# Reading a nanobody interface on Incilarin A

The surface this nanobody covers on Incilarin A, a protein from the abalone Haliotis, combines a helix, neighbouring strands and several loops. Hydrophobic side chains lie there alongside acidic and basic ones. Every structure and every effect on binding described here comes from a computer prediction, with nothing measured in the laboratory.

Target sequence: MKYIVLIEIYIVYLSRAQVFGDCLDEWTSYAGSCYALVDAPETWAGAAEICERFGGYLVEITSSDENDFVKRFVKARGNANVWTGGSDLLSAGHWRWLYSRDIITYFEWASGEPEMVSTDRCIQLWSEKAFSWDDTPCDDENAFVCETGTDGPDIVG

Starting nanobody: QVQLVETGGGLVQPGGSLKLSCAASGSISSFWVMGWYRQAPGKQRELVATMTYTGRINSEDSVKGRFTISRDNAKNTVYLQMNSLKPEDTAVYYCNAARLSSSISEYWGQGTQVTVSS

Residues are numbered sequentially along each chain, with no antibody numbering scheme. Mutations are always in the binder, mostly within its binding loops, CDR1, CDR2 and CDR3. Each design is built on and compared with the reference, the best design so far, which is initially the starting nanobody.

## The flanks of CDR2 and CDR1

Q: Binder R56, in CDR2, lies against target D154 and forms a salt bridge with it. What does R56Q do?

A: The design is expected to bind about as well as the reference, which stays. Glutamine gives up the salt bridge and only grazes target G55, suggesting that this charge pair contributes little.

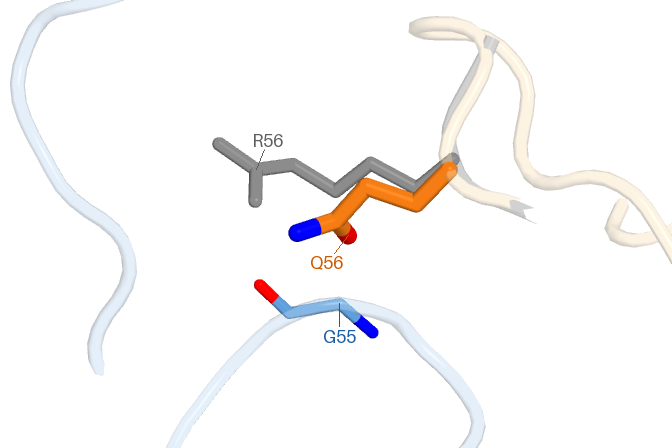
R56Q near target G55, with the old binder laid onto the new pose, the old side chain gray, the new one orange and target residues blue. Here and below, any dashes link polar atoms that lie close in one sampled model; the discussion ignores those that don't recur across predictions.

Q: Binder W32, in CDR1, has no consistent contact with the target. How does W32M fare?

A: It is expected to be a stronger binder and becomes the reference. Methionine settles against target L24, W27 and F54. Its slim, flexible side chain probably reaches a hydrophobic patch that the rigid tryptophan ring cannot.

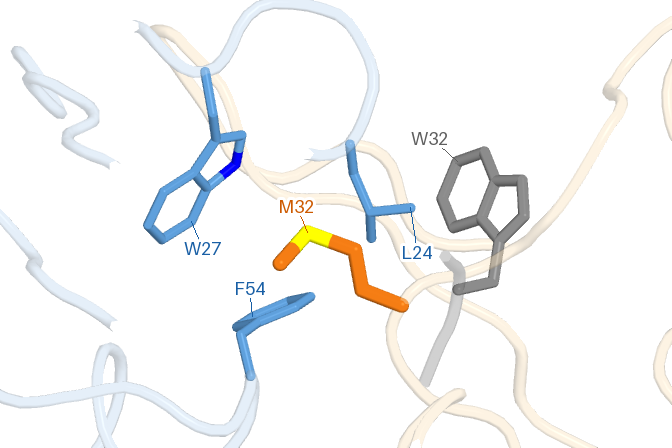
W32M with target L24, W27 and F54, the old binder laid onto the new pose.

## CDR3 and the CDR2 turn

Q: In CDR3, binder S103 brushes target V38, while binder I104 rests on target I50 and F54. What follows from S103W with I104L?

A: A weaker binder is expected, so both are dropped. Tryptophan still only brushes V38, leucine keeps F54 but loses I50, and binder L100 loses contact with target C146. The added bulk seems to gain nothing while the packing loosens, though either mutation could be responsible.

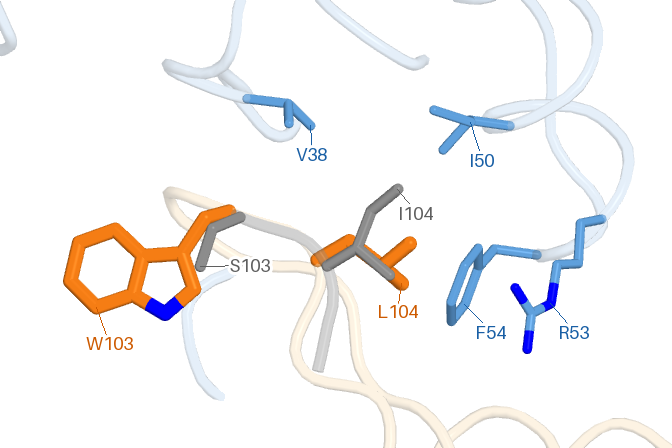
S103W and I104L with target V38, I50, R53 and F54.

Q: Binder G55, in CDR2, makes no lasting contact, and binder E106, in CDR3, forms a salt bridge with target R53. What about G55A plus E106L?

A: This design is expected to be a much weaker binder and is discarded. The prediction cannot place it reliably on the target. Leucine cannot pair with arginine, and alanine might strain a turn, but this design cannot separate those explanations.

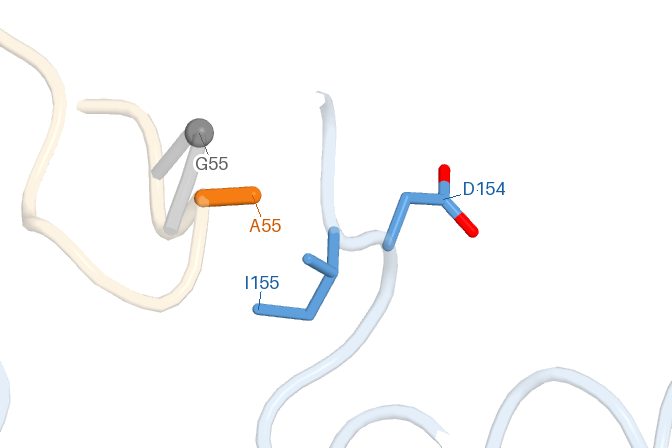
G55A with target D154 and I155.

Q: Binder T54, in CDR2, skims target D151, G152 and D154. Binder S101, in CDR3, lies against target E26 and hydrogen-bonds to it. How do T54N and S101G do together?

A: The pair is expected to make a stronger binder, and both enter the reference. Asparagine hydrogen-bonds to the backbone of target G55 and contacts target P153, while binder T52 now meets target F54. Glycine gives up the hydrogen bond and only lightly touches target E26, L37 and V38. CDR2 may sit better, or CDR3 may benefit from flexibility, so the credit stays with the pair.

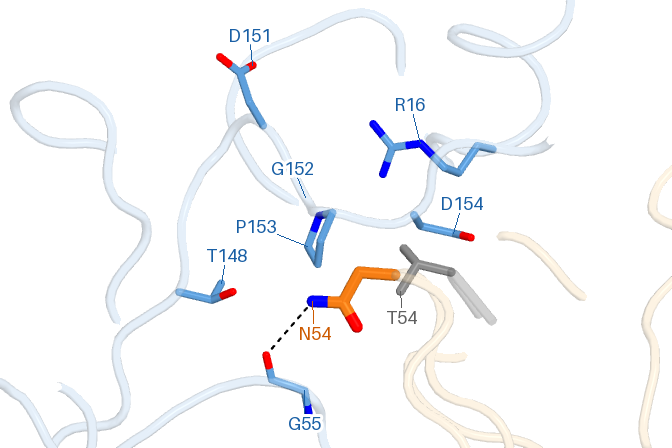
T54N with target residues including G55, D151, G152, P153 and D154.

## Around target L24, D39 and F54

Q: Binder Y53, in CDR2, leans on target L24. What happens with Y53F, which removes its hydroxyl?

A: The design is expected to be a stronger binder, and the reference takes on F53. The ring keeps L24 and also reaches target T148. A plain hydrophobic ring probably fits here more easily than one whose hydroxyl needs water or a partner.

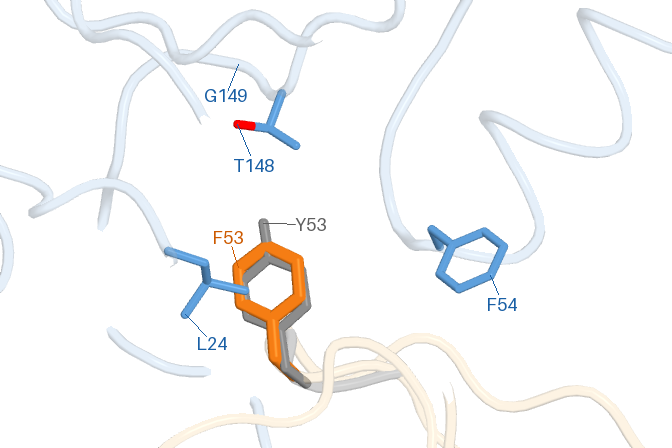
Y53F with target L24, F54, T148 and G149.

Q: Binder S102, in CDR3, shares a backbone-to-backbone hydrogen bond with target D39. What does S102Y bring?

A: It is expected to be a weaker binder, so serine stays. Tyrosine preserves the backbone bond and adds both packing and another hydrogen bond with D39, but binder F53 loses target T148. The local contacts do not explain the decline, a reminder that extra contacts need not improve a design.

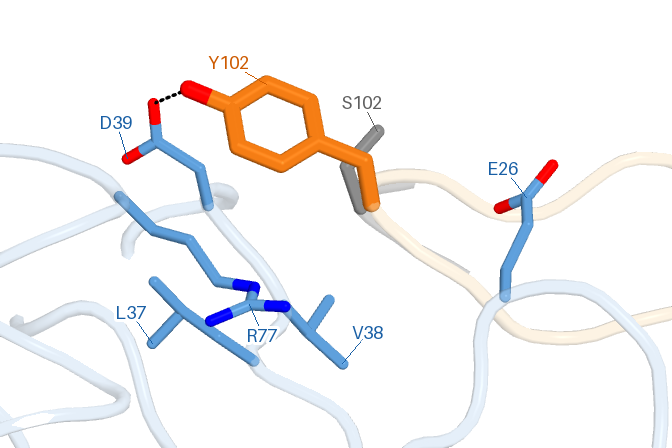
S102Y with target E26, L37, V38, D39 and R77.

Q: Binder V33, in CDR1, sits against target F54, and binder F53 against target L24 and T148. How does enlarging both, with V33I and F53W, turn out?

A: The result is expected to be a weaker binder and is set aside. Isoleucine keeps F54. Tryptophan keeps L24, trades T148 for target P153 and hydrogen-bonds to the backbone of target F54. However, binder T52 loses F54, and binder R56 loses a hydrogen bond to the backbone of target G56. The combined bulk may displace CDR2.

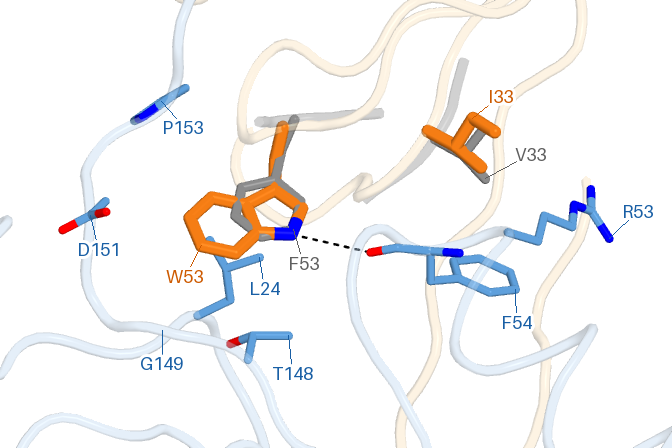
V33I and F53W with target residues including L24, F54, T148 and P153.

Q: Binder L100, in CDR3, nestles among target W27, V38, I50, F54 and C146, and its backbone hydrogen-bonds to W27. With binder V33 still against target F54, what comes of V33F and L100V?

A: A far weaker binder is expected, and neither mutation is kept. No trustworthy bound arrangement emerges. Valine may be too short for the hydrophobic pocket, phenylalanine may crowd target F54, or both.

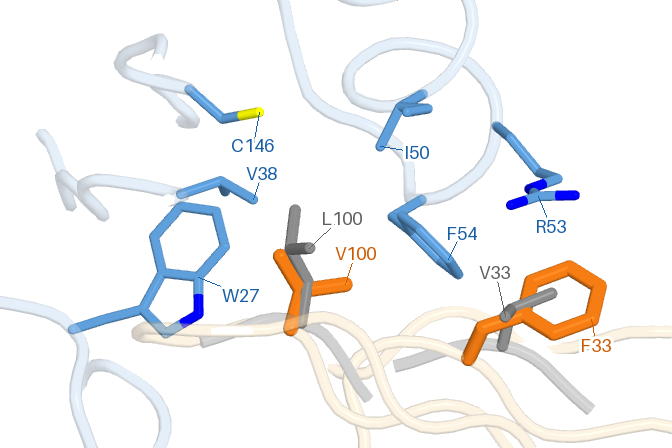
V33F and L100V with target W27, V38, I50, R53, F54 and C146.

Q: What if binder V33, beside target F54, is changed alone, by V33K?

A: That design is expected to be a weaker binder, so valine remains. Lysine contacts target R53 as well as F54, and the salt bridge between binder E106 and R53 disappears. A long, positive side chain beside the arginine plausibly disturbs that pairing.

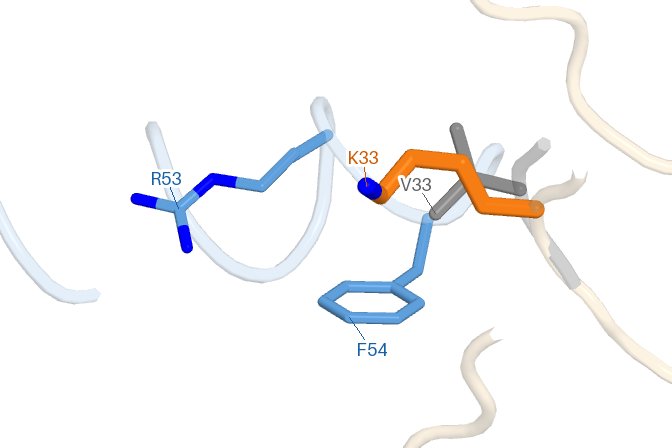
V33K with target R53 and F54.

## The tip of CDR2

Q: Binder G55 has no stable partner on the target. What is the effect of G55R?

A: Binding is expected to be essentially unchanged, and the reference keeps glycine. Arginine hydrogen-bonds to the backbone of target V156, near the chain's end, with no evident benefit. This tolerance hints that E106L was the costlier half of the earlier G55A pair, although the side chain and reference differ.

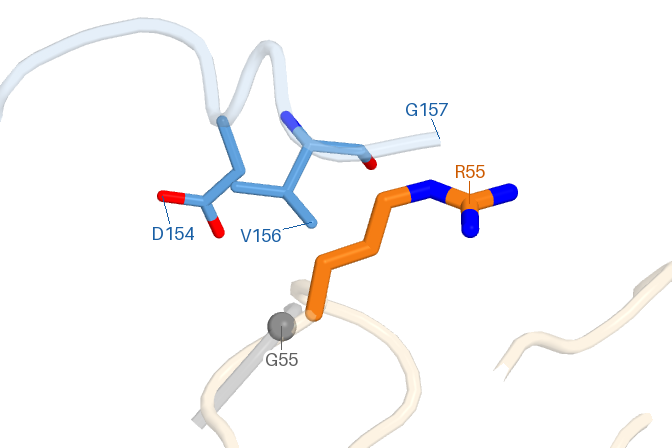
G55R with target D154, V156 and G157.

Q: Binder F53 contacts target L24 and T148, while binder N54 rests on target G55 and hydrogen-bonds to its backbone. Where do F53Y and N54V lead?

A: They are expected to give a weaker binder and are not carried forward. Tyrosine keeps L24 but swaps T148 for target P153. Valine, whose side chain cannot hydrogen-bond, contacts target D151 instead of G55. Binder T52 loses target F54 and G55, and binder R56 loses its bond to the backbone of target G56. CDR2 appears to shift, and the earlier preference for phenylalanine suggests that tyrosine bears some of the cost.

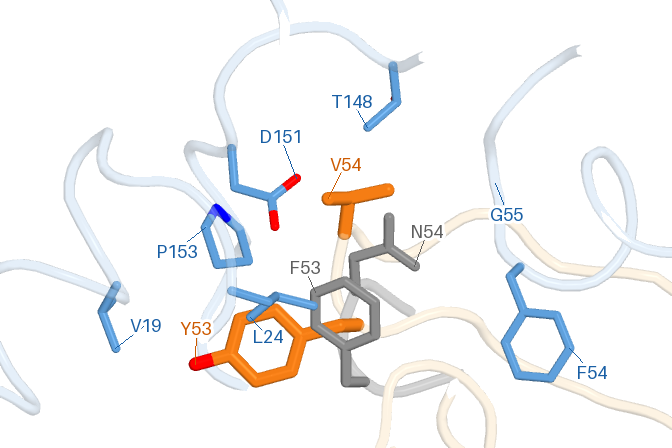
F53Y and N54V with target residues including L24, F54, G55, T148, D151 and P153.

## The middle of CDR3

Q: Binder A98 touches target F54, and binder S102 has its backbone bond to target D39. How do A98G and S102R compare with the reference?

A: Together they are expected to make a stronger binder, and both are adopted. Glycine now only grazes F54. Arginine retains the backbone bond, lies against D39 and forms a salt bridge with it. Charge pairing is a plausible reason, but glycine may also help the loop settle.

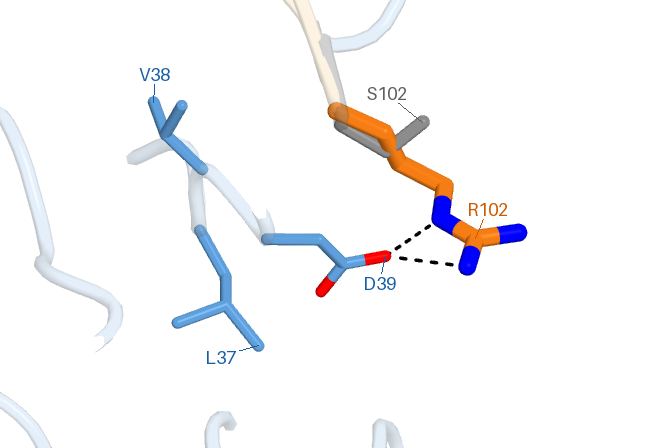
S102R with target L37, V38 and D39.

Q: Binder R102 engages target D39 through its backbone, its packing and its charge. What does R102Y do?

A: It is expected to be a weaker binder, so arginine stays. Tyrosine keeps the backbone bond and packing but replaces the salt bridge with a neutral hydrogen bond. Losing the charge may matter, yet tyrosine also trailed serine here, so the ring itself may be a poor fit.

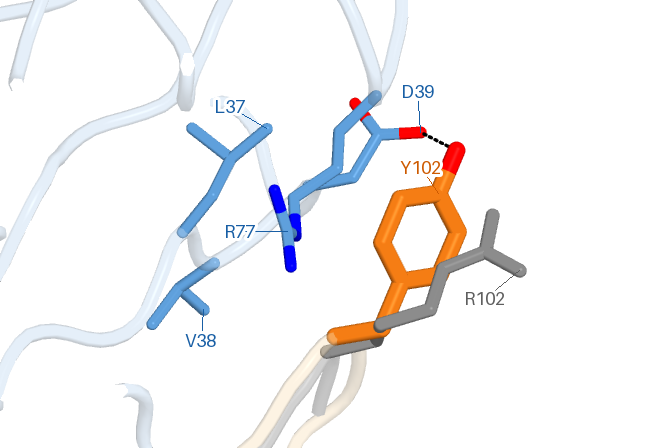
R102Y with target L37, V38, D39 and R77.

Q: Binder L100 sits among target W27, V38, I50, F54 and C146. What happens with L100N, which is similar in size but polar?

A: The design is expected to be a much weaker binder, and leucine is retained. No reliable placement on the target is found. An amide probably lacks partners in this greasy pocket, and with only one mutation made, the loss traces to this position.

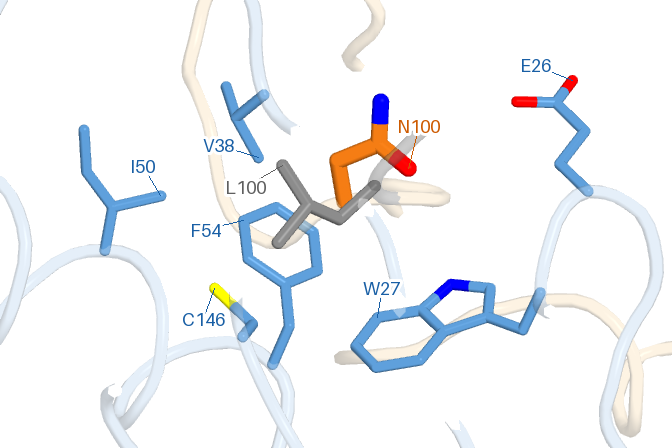
L100N laid onto the earlier design's pose, with target E26, W27, V38, I50, F54 and C146.

## The whole interface

The best design carries W32M, Y53F, T54N, A98G, S101G and S102R. It is expected to be a much stronger binder than the starting nanobody, and its interface is predicted with confidence.

Final sequence: QVQLVETGGGLVQPGGSLKLSCAASGSISSFMVMGWYRQAPGKQRELVATMTFNGRINSEDSVKGRFTISRDNAKNTVYLQMNSLKPEDTAVYYCNAGRLGRSISEYWGQGTQVTVSS

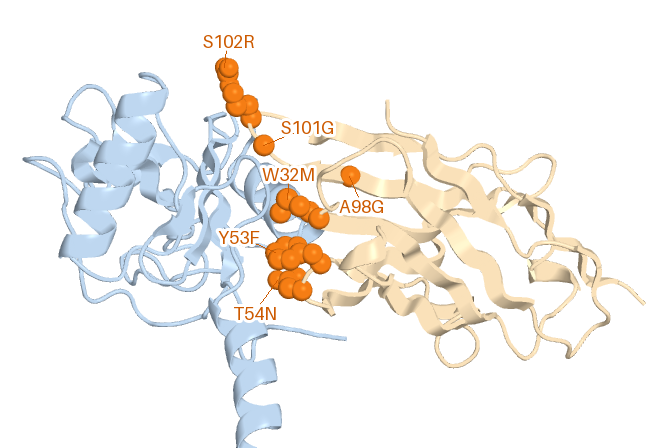
The whole final complex, with the target pale blue, the binder pale orange and side chains that differ from the start as orange spheres.

The predictions favor a binder that covers the hydrophobic surface around target L24, W27, V38, I50 and F54. Leucine at binder position 100 appears to be the anchor. It is supported by flexible methionine at 32, compact valine at 33, phenylalanine at 53 and isoleucine at 104.

Around that core, they favor keeping binder E106 opposite target R53, binder R102 opposite target D39, and binder N54 bonded to the backbone of target G55. R102 and N54 each arrived alongside a CDR3 glycine, so their separate worth is uncertain. Binder positions 55 and 56 look more permissive.

The predictions disfavor a polar residue at binder position 100, lysine at 33 and tyrosine at 53 or 102. Designs that add bulk at 33 or 53 also fare worse, even when they gain new contacts.